# A minibinder against the YdcF family protein of Sulfobacillus harzensis

Target sequence: MDMIVILGGADLRARTDFGAHLFHDNLKALVLISGTPQETSTMTRWLTAHGVPDSRQMREAQSYSTWDNARHVGVLLRTMAADTVAVVTSSWHAPRAHAMFARVLRGNEVRLRFCPVPSRTTPWIALLEVLKTTVWLVHRI

Starting binder sequence: SDDDDEKLRKQTIEIAKQMIKVAKIALKIAEVGDPDSEEGKKLQKLYQKNKAKLFRLLKKTNF

Folding the sequences together gives this model.
């Protein structure tokens, strides 16, 4: 596993803690955090507190949506010729995130493994994910 | 919590209603057919306004 990508958004602490755990199981991996400037600043602090060296951390701090995460991280993954990538997000979000990343990385040999962080799911979270997926399919955002 | 769930329910309903509104405007644009007509121009302006509202609602949910 070359890289661990942590997506900003909901459950930020739980996602960051899981990413740190994966790093300690694979100490040569790079940890790429992707989100808003505020989210990536917070995740940086938490990763450092969990013993992830700054030299193993990368930051993409210009994403304000999951589609932004996919587009911006996708460029970095291609540029670095990443081979095997773990993507950390909340379990209820993984299907939508996967669809977006798969679209961006179509034709690329990168192997994505989505790592769903256990989190509370309600019918409204699930419905909202369906609605957001529909918006993305129609409007590309 | 019950308060968080109620907030999420209300947000979801609001987004769903706005999606329907945007779709209905898009349908009217297709039915008019001529984007340069007075009605076509008004509908396009309304479409953009309501699409922008939809995106603002979505941003509040960390989409």
């Amino acid at each position: 596993m070359d890289m661990i990508v942590i997506l900003g958004g909901a459950d930020l602490r739980a996602r960051t803690d899981f990413g740190a755990h994966l790093f300690h199981d694979n100490l040569k991996a790079l940890v790429l955090i992707s989100g808003t400037p505020q989210e990536t600043s917070t995740m940086t602090r938490w990763l450092t507190a969990h013993g992830v060296p700054d030299s193993r951390q990368m930051r993409e701090a210009q994403s304000y949506s999951t589609w932004d995460n996919a587009r911006h991280v996708g460029v970095l993954l291609r540029t670095m010729a990443a081979d095997t990538v773990a993507v950390v997000t909340s379990s209820w979000h993984a299907p939508r995130a996967h669809a977006m990343f798969a679209r961006v990385l179509r034709g690329n040999e990168v192997r994505l493994r989505f790592c769903p962080v256990p989190s509370r799911t309600t019918p409204w979270i699930a419905l909202l994910e369906v609605l957001k997926t529909t918006v993305w399919l129609v409007h590309r955002i | 919590s019950d308060d968080d769930d109620e907030k999420l329910r209300k947000q979801t309903i609001e987004i769903a209603k706005q999606m329907i509104k945007v779709a209905k405007i898009a349908l009217k644009i297709a039915e008019v057919g001529d984007p340069d007509s007075e009605e076509g121009k008004k509908l396009q302006k309304l479409y953009q306004k309501n699409k922008a509202k939809l995106f603002r609602l979505l941003k509040k949910t960390n989409f």

All structures and binding effects described here are computed predictions, and none has been measured.

## The binder's C-terminal loop and first helix

The first mutant pairs N62G with F63Y and likely binds more loosely than the starting design, our initial reference. The binder's N62 only grazes target K132, but F63 lies against S65, K132 and I141, with backbone hydrogen bonds to T66 and R96. The mutant cannot be placed reliably. Glycine may loosen the loop, though neither substitution is tested alone.

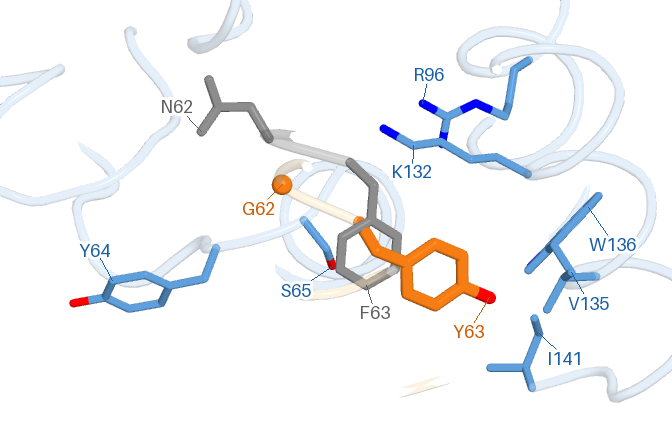
F63Y and N62G near target S65, R96, K132 and I141, with old side chains gray, new ones orange and target residues blue. Only one of the repeated predictions is pictured each time, with dashes for its possible hydrogen bonds; a bond that most other predictions lack is treated as absent in the text.

With L8F, T12V, M19A and F63Y together, predicted affinity falls. In the reference, helix 1 sets L8 against target W124 and I125, T12 against W124 and L127, and M19 against L131, T134 and V135. Alanine would leave that last hydrophobic patch poorly covered, but without a dependable pose the blame cannot be apportioned.

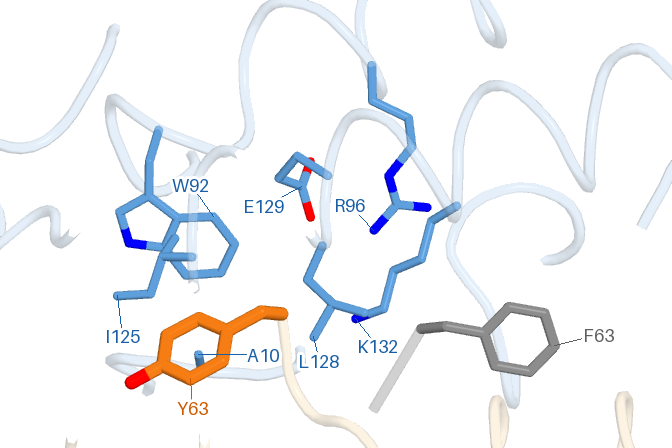
F63Y laid onto the reference pose, near target A10, W92, R96 and K132.

Following D5Y, modelled binding is reduced. The binder's D5 only brushes target T122 and W124, and the mutant has no clear docking position. Perhaps this edge suits a small polar side chain better than a bulky ring.

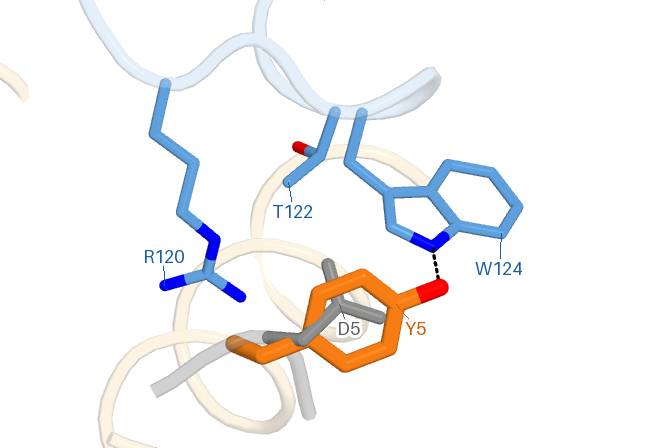
D5Y beside target R120, T122 and W124.

## The helices along the target's W124 to I141 stretch

From what the model says, R9S with F55Y likely diminishes binding. The binder's R9 rests on target W124, while F55, in helix 2, contacts H139 and I141. No reliable complex emerges. Serine may be too short to cover the tryptophan, although the added hydroxyl at 55 could also matter.

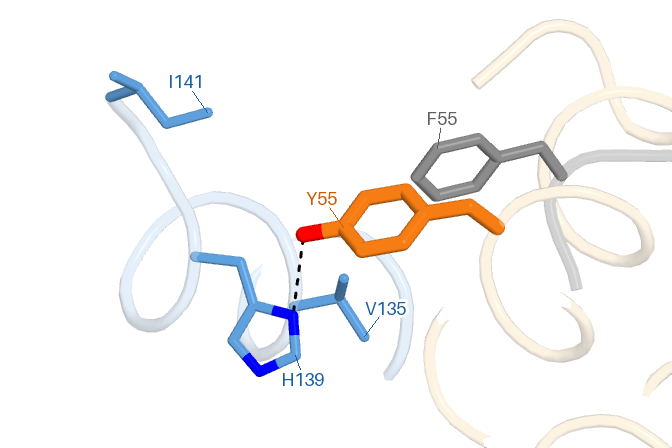
F55Y beside target V135, H139 and I141.

R9Q with V22S may render the binder more potent at binding, and this mutant becomes the reference. Glutamine keeps the contact with target W124, presumably through its methylene groups, while S22 gives up valine's faint touch on H139. The binder's I13 and I15 now meet W124 and L131, respectively, so the gain may reflect better seating of helix 1.

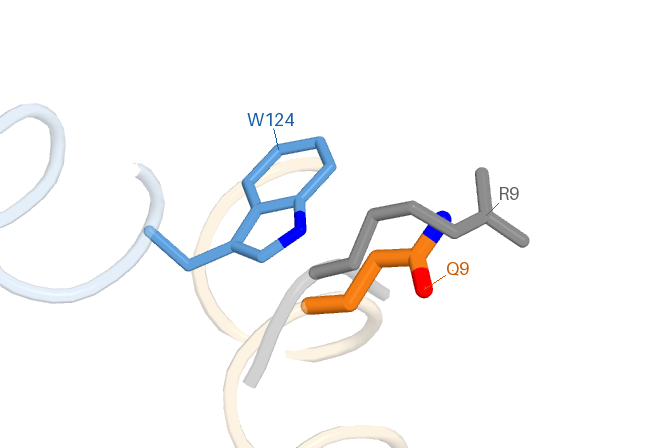
R9Q against target W124.

L58P leaves the predicted hold on the target far looser. The binder's L58 sits against target V135, and the mutant yields no trustworthy pose. Proline removes both leucine's hydrophobic reach and a backbone NH, probably distorting the end of helix 2.

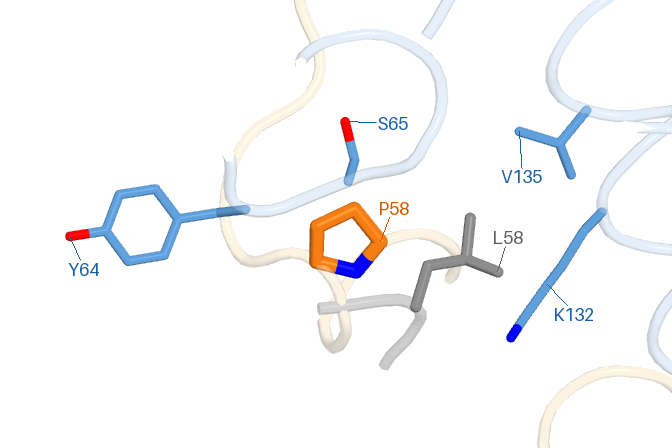
L58P laid onto the reference pose, near target Y64, S65, K132 and V135.

I15L with F63L likely makes a far looser binder. In the reference, I15 contacts target L131, and F63 lies on K132 and I141 while its backbone bonds to T66 and R96. Both substitutions preserve hydrophobicity, yet the model cannot settle on a complex, suggesting that shape matters at one or both sites.

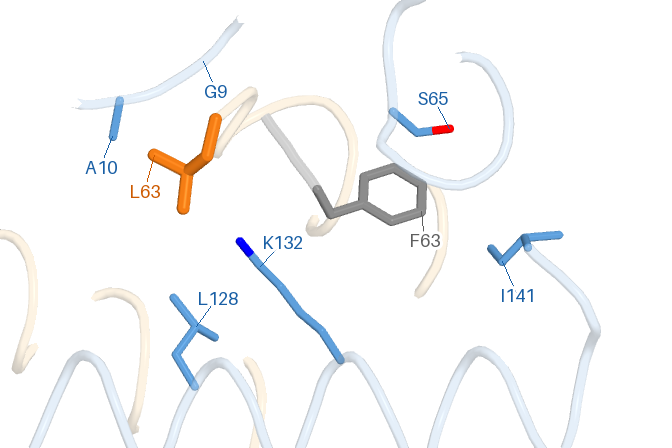
F63L laid onto the reference pose, near target G9, A10, S65, K132 and I141.

## The pocket around the binder's last residue

With D5N, F55N, N62Q and F63Y, computed affinity rises, and all four are carried forward. The binder's last residue changes partners. Y63 nestles against target G8, G9, Y64 and S65, hydrogen-bonds to E39 and the backbone of S63, and uses its own backbone to bond with A10 and R15. Next door, Q62 reaches A10 and makes a backbone hydrogen bond to K132.

There are losses too. The binder's N5 lacks the salt bridge that D5 had formed with target R120, N55 keeps I141 but not H139, and L8 and I13 leave W124, although S22 gains a hydrogen bond to H139. The reseated loop is a plausible source of the improvement, but F63Y also appeared in two weaker mutants, so its company seems to matter.

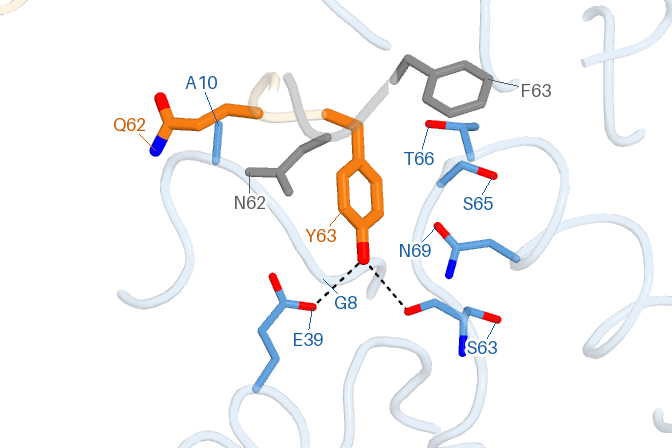
F63Y and N62Q near target G8, A10, E39, S63 and S65, with the old binder laid onto the new pose.

Following A16G, K51P, L58V and Y63N, predicted binding is reduced. The binder's N63 keeps the backbone bond to target R15 and finds T66, R96 and K132, but abandons E39 and the packing around G8 and Y64. V58 loses V135 and I141, P51 loses I141, and G16 merely skims L131, as alanine did. Shorter side chains probably underfill the site, and glycine and proline may also destabilize the helices.

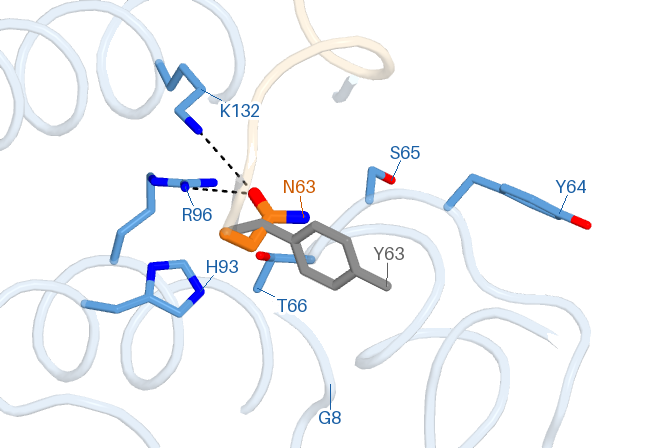
Y63N among target G8, Y64, S65, T66, R96 and K132.

## The W124 patch and the loop

The model suggests that Q9N alone greatly diminishes binding. The binder's Q9 lies on target W124, whereas the mutant has no credible pose. The amide is retained and just one methylene removed, so reach to the tryptophan seems to be what counts.

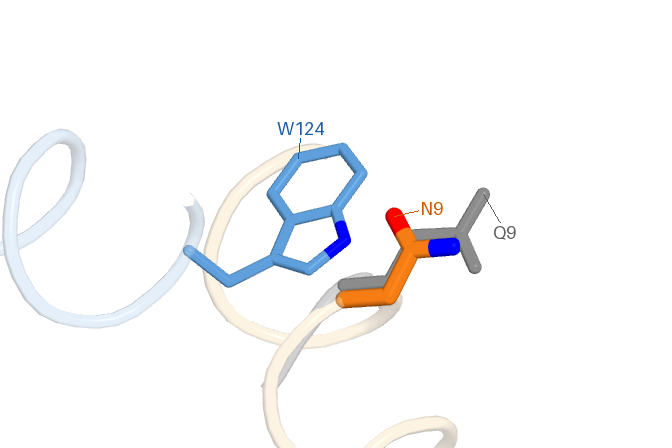
Q9N beside target W124.

Q9E with T61I may render the binder much less potent. In the reference, Q9 covers target W124, while T61 touches L128 and K132 and hydrogen-bonds to that lysine. The mutant's placement is uncertain. Isoleucine has no hydroxyl to offer, and glutamate puts a negative charge by an electron-rich ring, so either could be responsible.

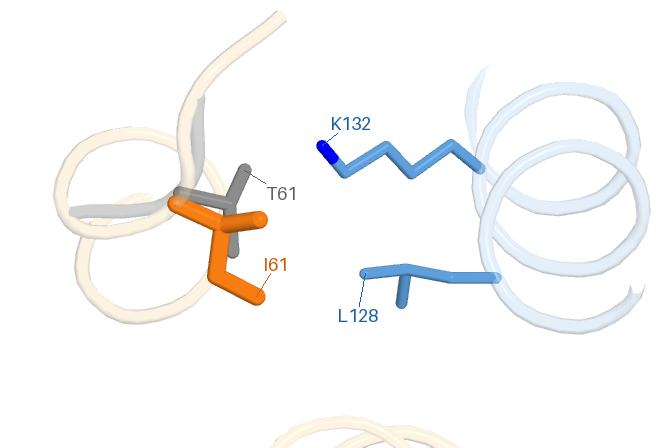
T61I beside target L128 and K132.

L8I leaves the modelled hold tighter and gives a new reference. Where leucine contacted only target I125, isoleucine engages W124 as well, and the binder's N5 gains a hydrogen bond to T122. The branched shape apparently fits this hydrophobic corner better, enough to outweigh losing the S22 bond to target H139 and the K59 contact with target Y64.

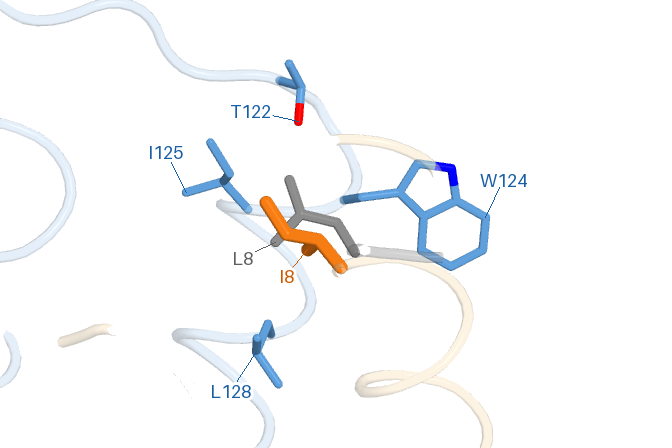
L8I among target T122, W124, I125 and L128.

Q9K with Y63R likely makes a tighter binder, and both substitutions are kept. K9 still lies on target W124. R63 retains the packing with G9, Y64 and S65 and the backbone bond to R15, though not the one to A10. It now forms a salt bridge with E39 and hydrogen-bonds to the backbones of target G8, S63 and Y64.

An acid surrounded by backbone carbonyls is a natural home for a guanidinium group, although the credit cannot be separated from Q9K. Elsewhere, the binder's I8 gains target L128, while L54 loses I141 and K59 loses a salt bridge to D68.

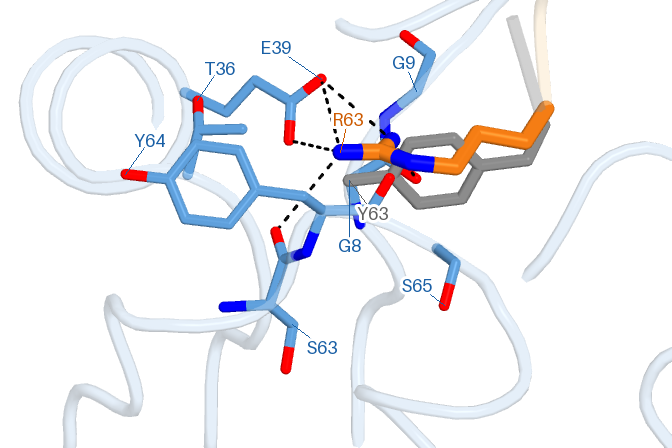
Y63R among target G8, G9, E39, S63, Y64 and S65.

## Along helix 1 and across to helix 2

With I15F, predicted affinity stays about where it was, and the reference is unchanged. Isoleucine hardly reaches target L128 and L131, whereas phenylalanine meets both, plus K132 and V135. However, the binder's L58 loses K132 and V135, and I8 loses L128. The ring seems largely to take over surface that was already covered.

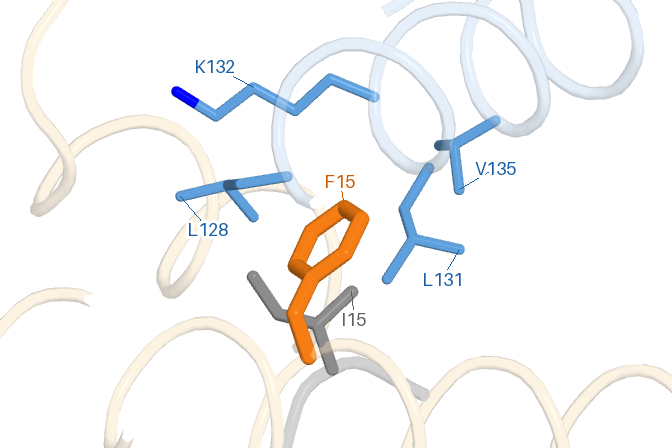
I15F against target L128, L131, K132 and V135.

Following I13L, computed binding is essentially unaltered, so the substitution is not retained. Leucine turns a marginal touch on target W124 into real packing, but the binder's I8 again loses L128. The two effects may simply cancel.

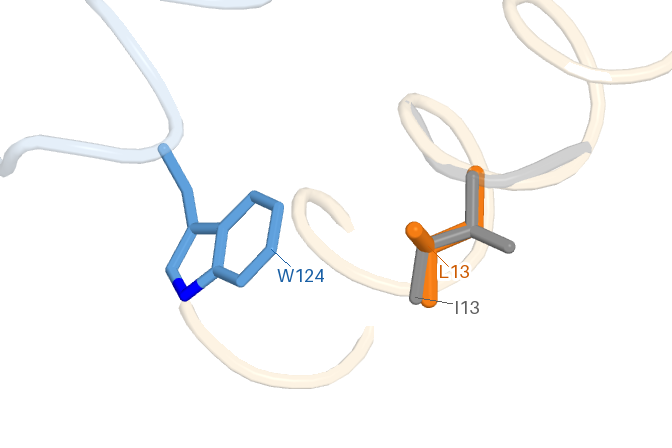
I13L beside target W124.

According to the model, S1A, D2E, A16D and L58K together sharply diminish binding. The binder's S1 scarcely meets target R120 and D2 has no lasting partner, but A16 borders L131, and L58 contacts K132, V135 and I141. No convincing pose remains. The likeliest trouble is charge placed against hydrophobic surface, with K58 also facing the target's own lysine.

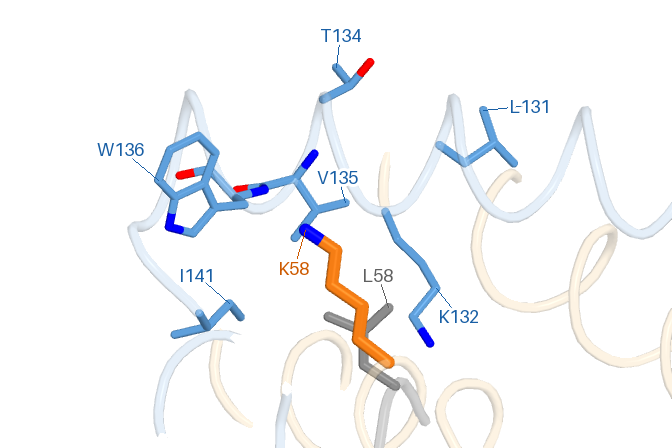
L58K laid onto the reference pose, near target L131, K132, V135 and I141.

## The complete interface

The best design is the reference established by Q9K and Y63R. Relative to the start it carries D5N, L8I, R9K, V22S, F55N, N62Q and F63R, and it is predicted to bind far better, with a confidently modelled interface.

Final binder sequence: SDDDNEKIKKQTIEIAKQMIKSAKIALKIAEVGDPDSEEGKKLQKLYQKNKAKLNRLLKKTQR

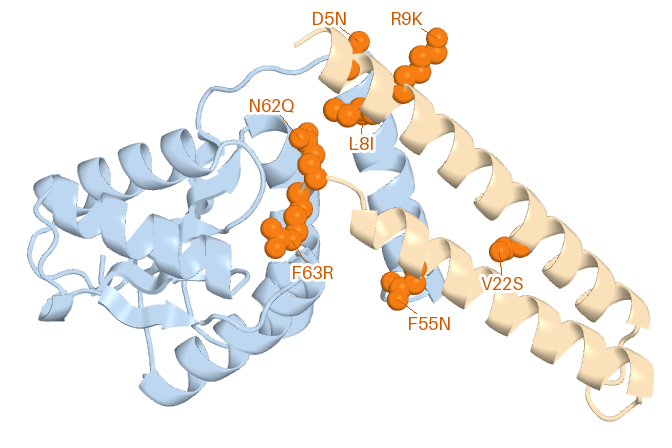
The final complex, with the target pale blue, the binder pale orange and side chains that differ from the start as orange spheres.

The predictions favor a binder that covers the target's hydrophobic stretch from W124 to I141. Near W124, that means isoleucine at binder position 8, a long side chain such as lysine or glutamine at 9, and a small polar residue at 5 beside target T122. Binder T12, M19 and L58 continue the coverage across target L127, L128, L131 and V135, while K51 and N55 meet the H139 and I141 end.

In the loop, the predictions favor polar partners, with T61 and the backbone of Q62 bonding to target K132. Position 63 appears to want a long hydrogen-bond donor that reaches target E39 and the nearby backbone, with arginine in the best design.

They argue against shortening position 9, putting a bulky ring at 5 or proline at 58 and, less certainly, shortening 63 or introducing charge at 16 or 58. Extra hydrophobic contact at 13 or 15 brings no predicted gain, apparently because it displaces packing elsewhere.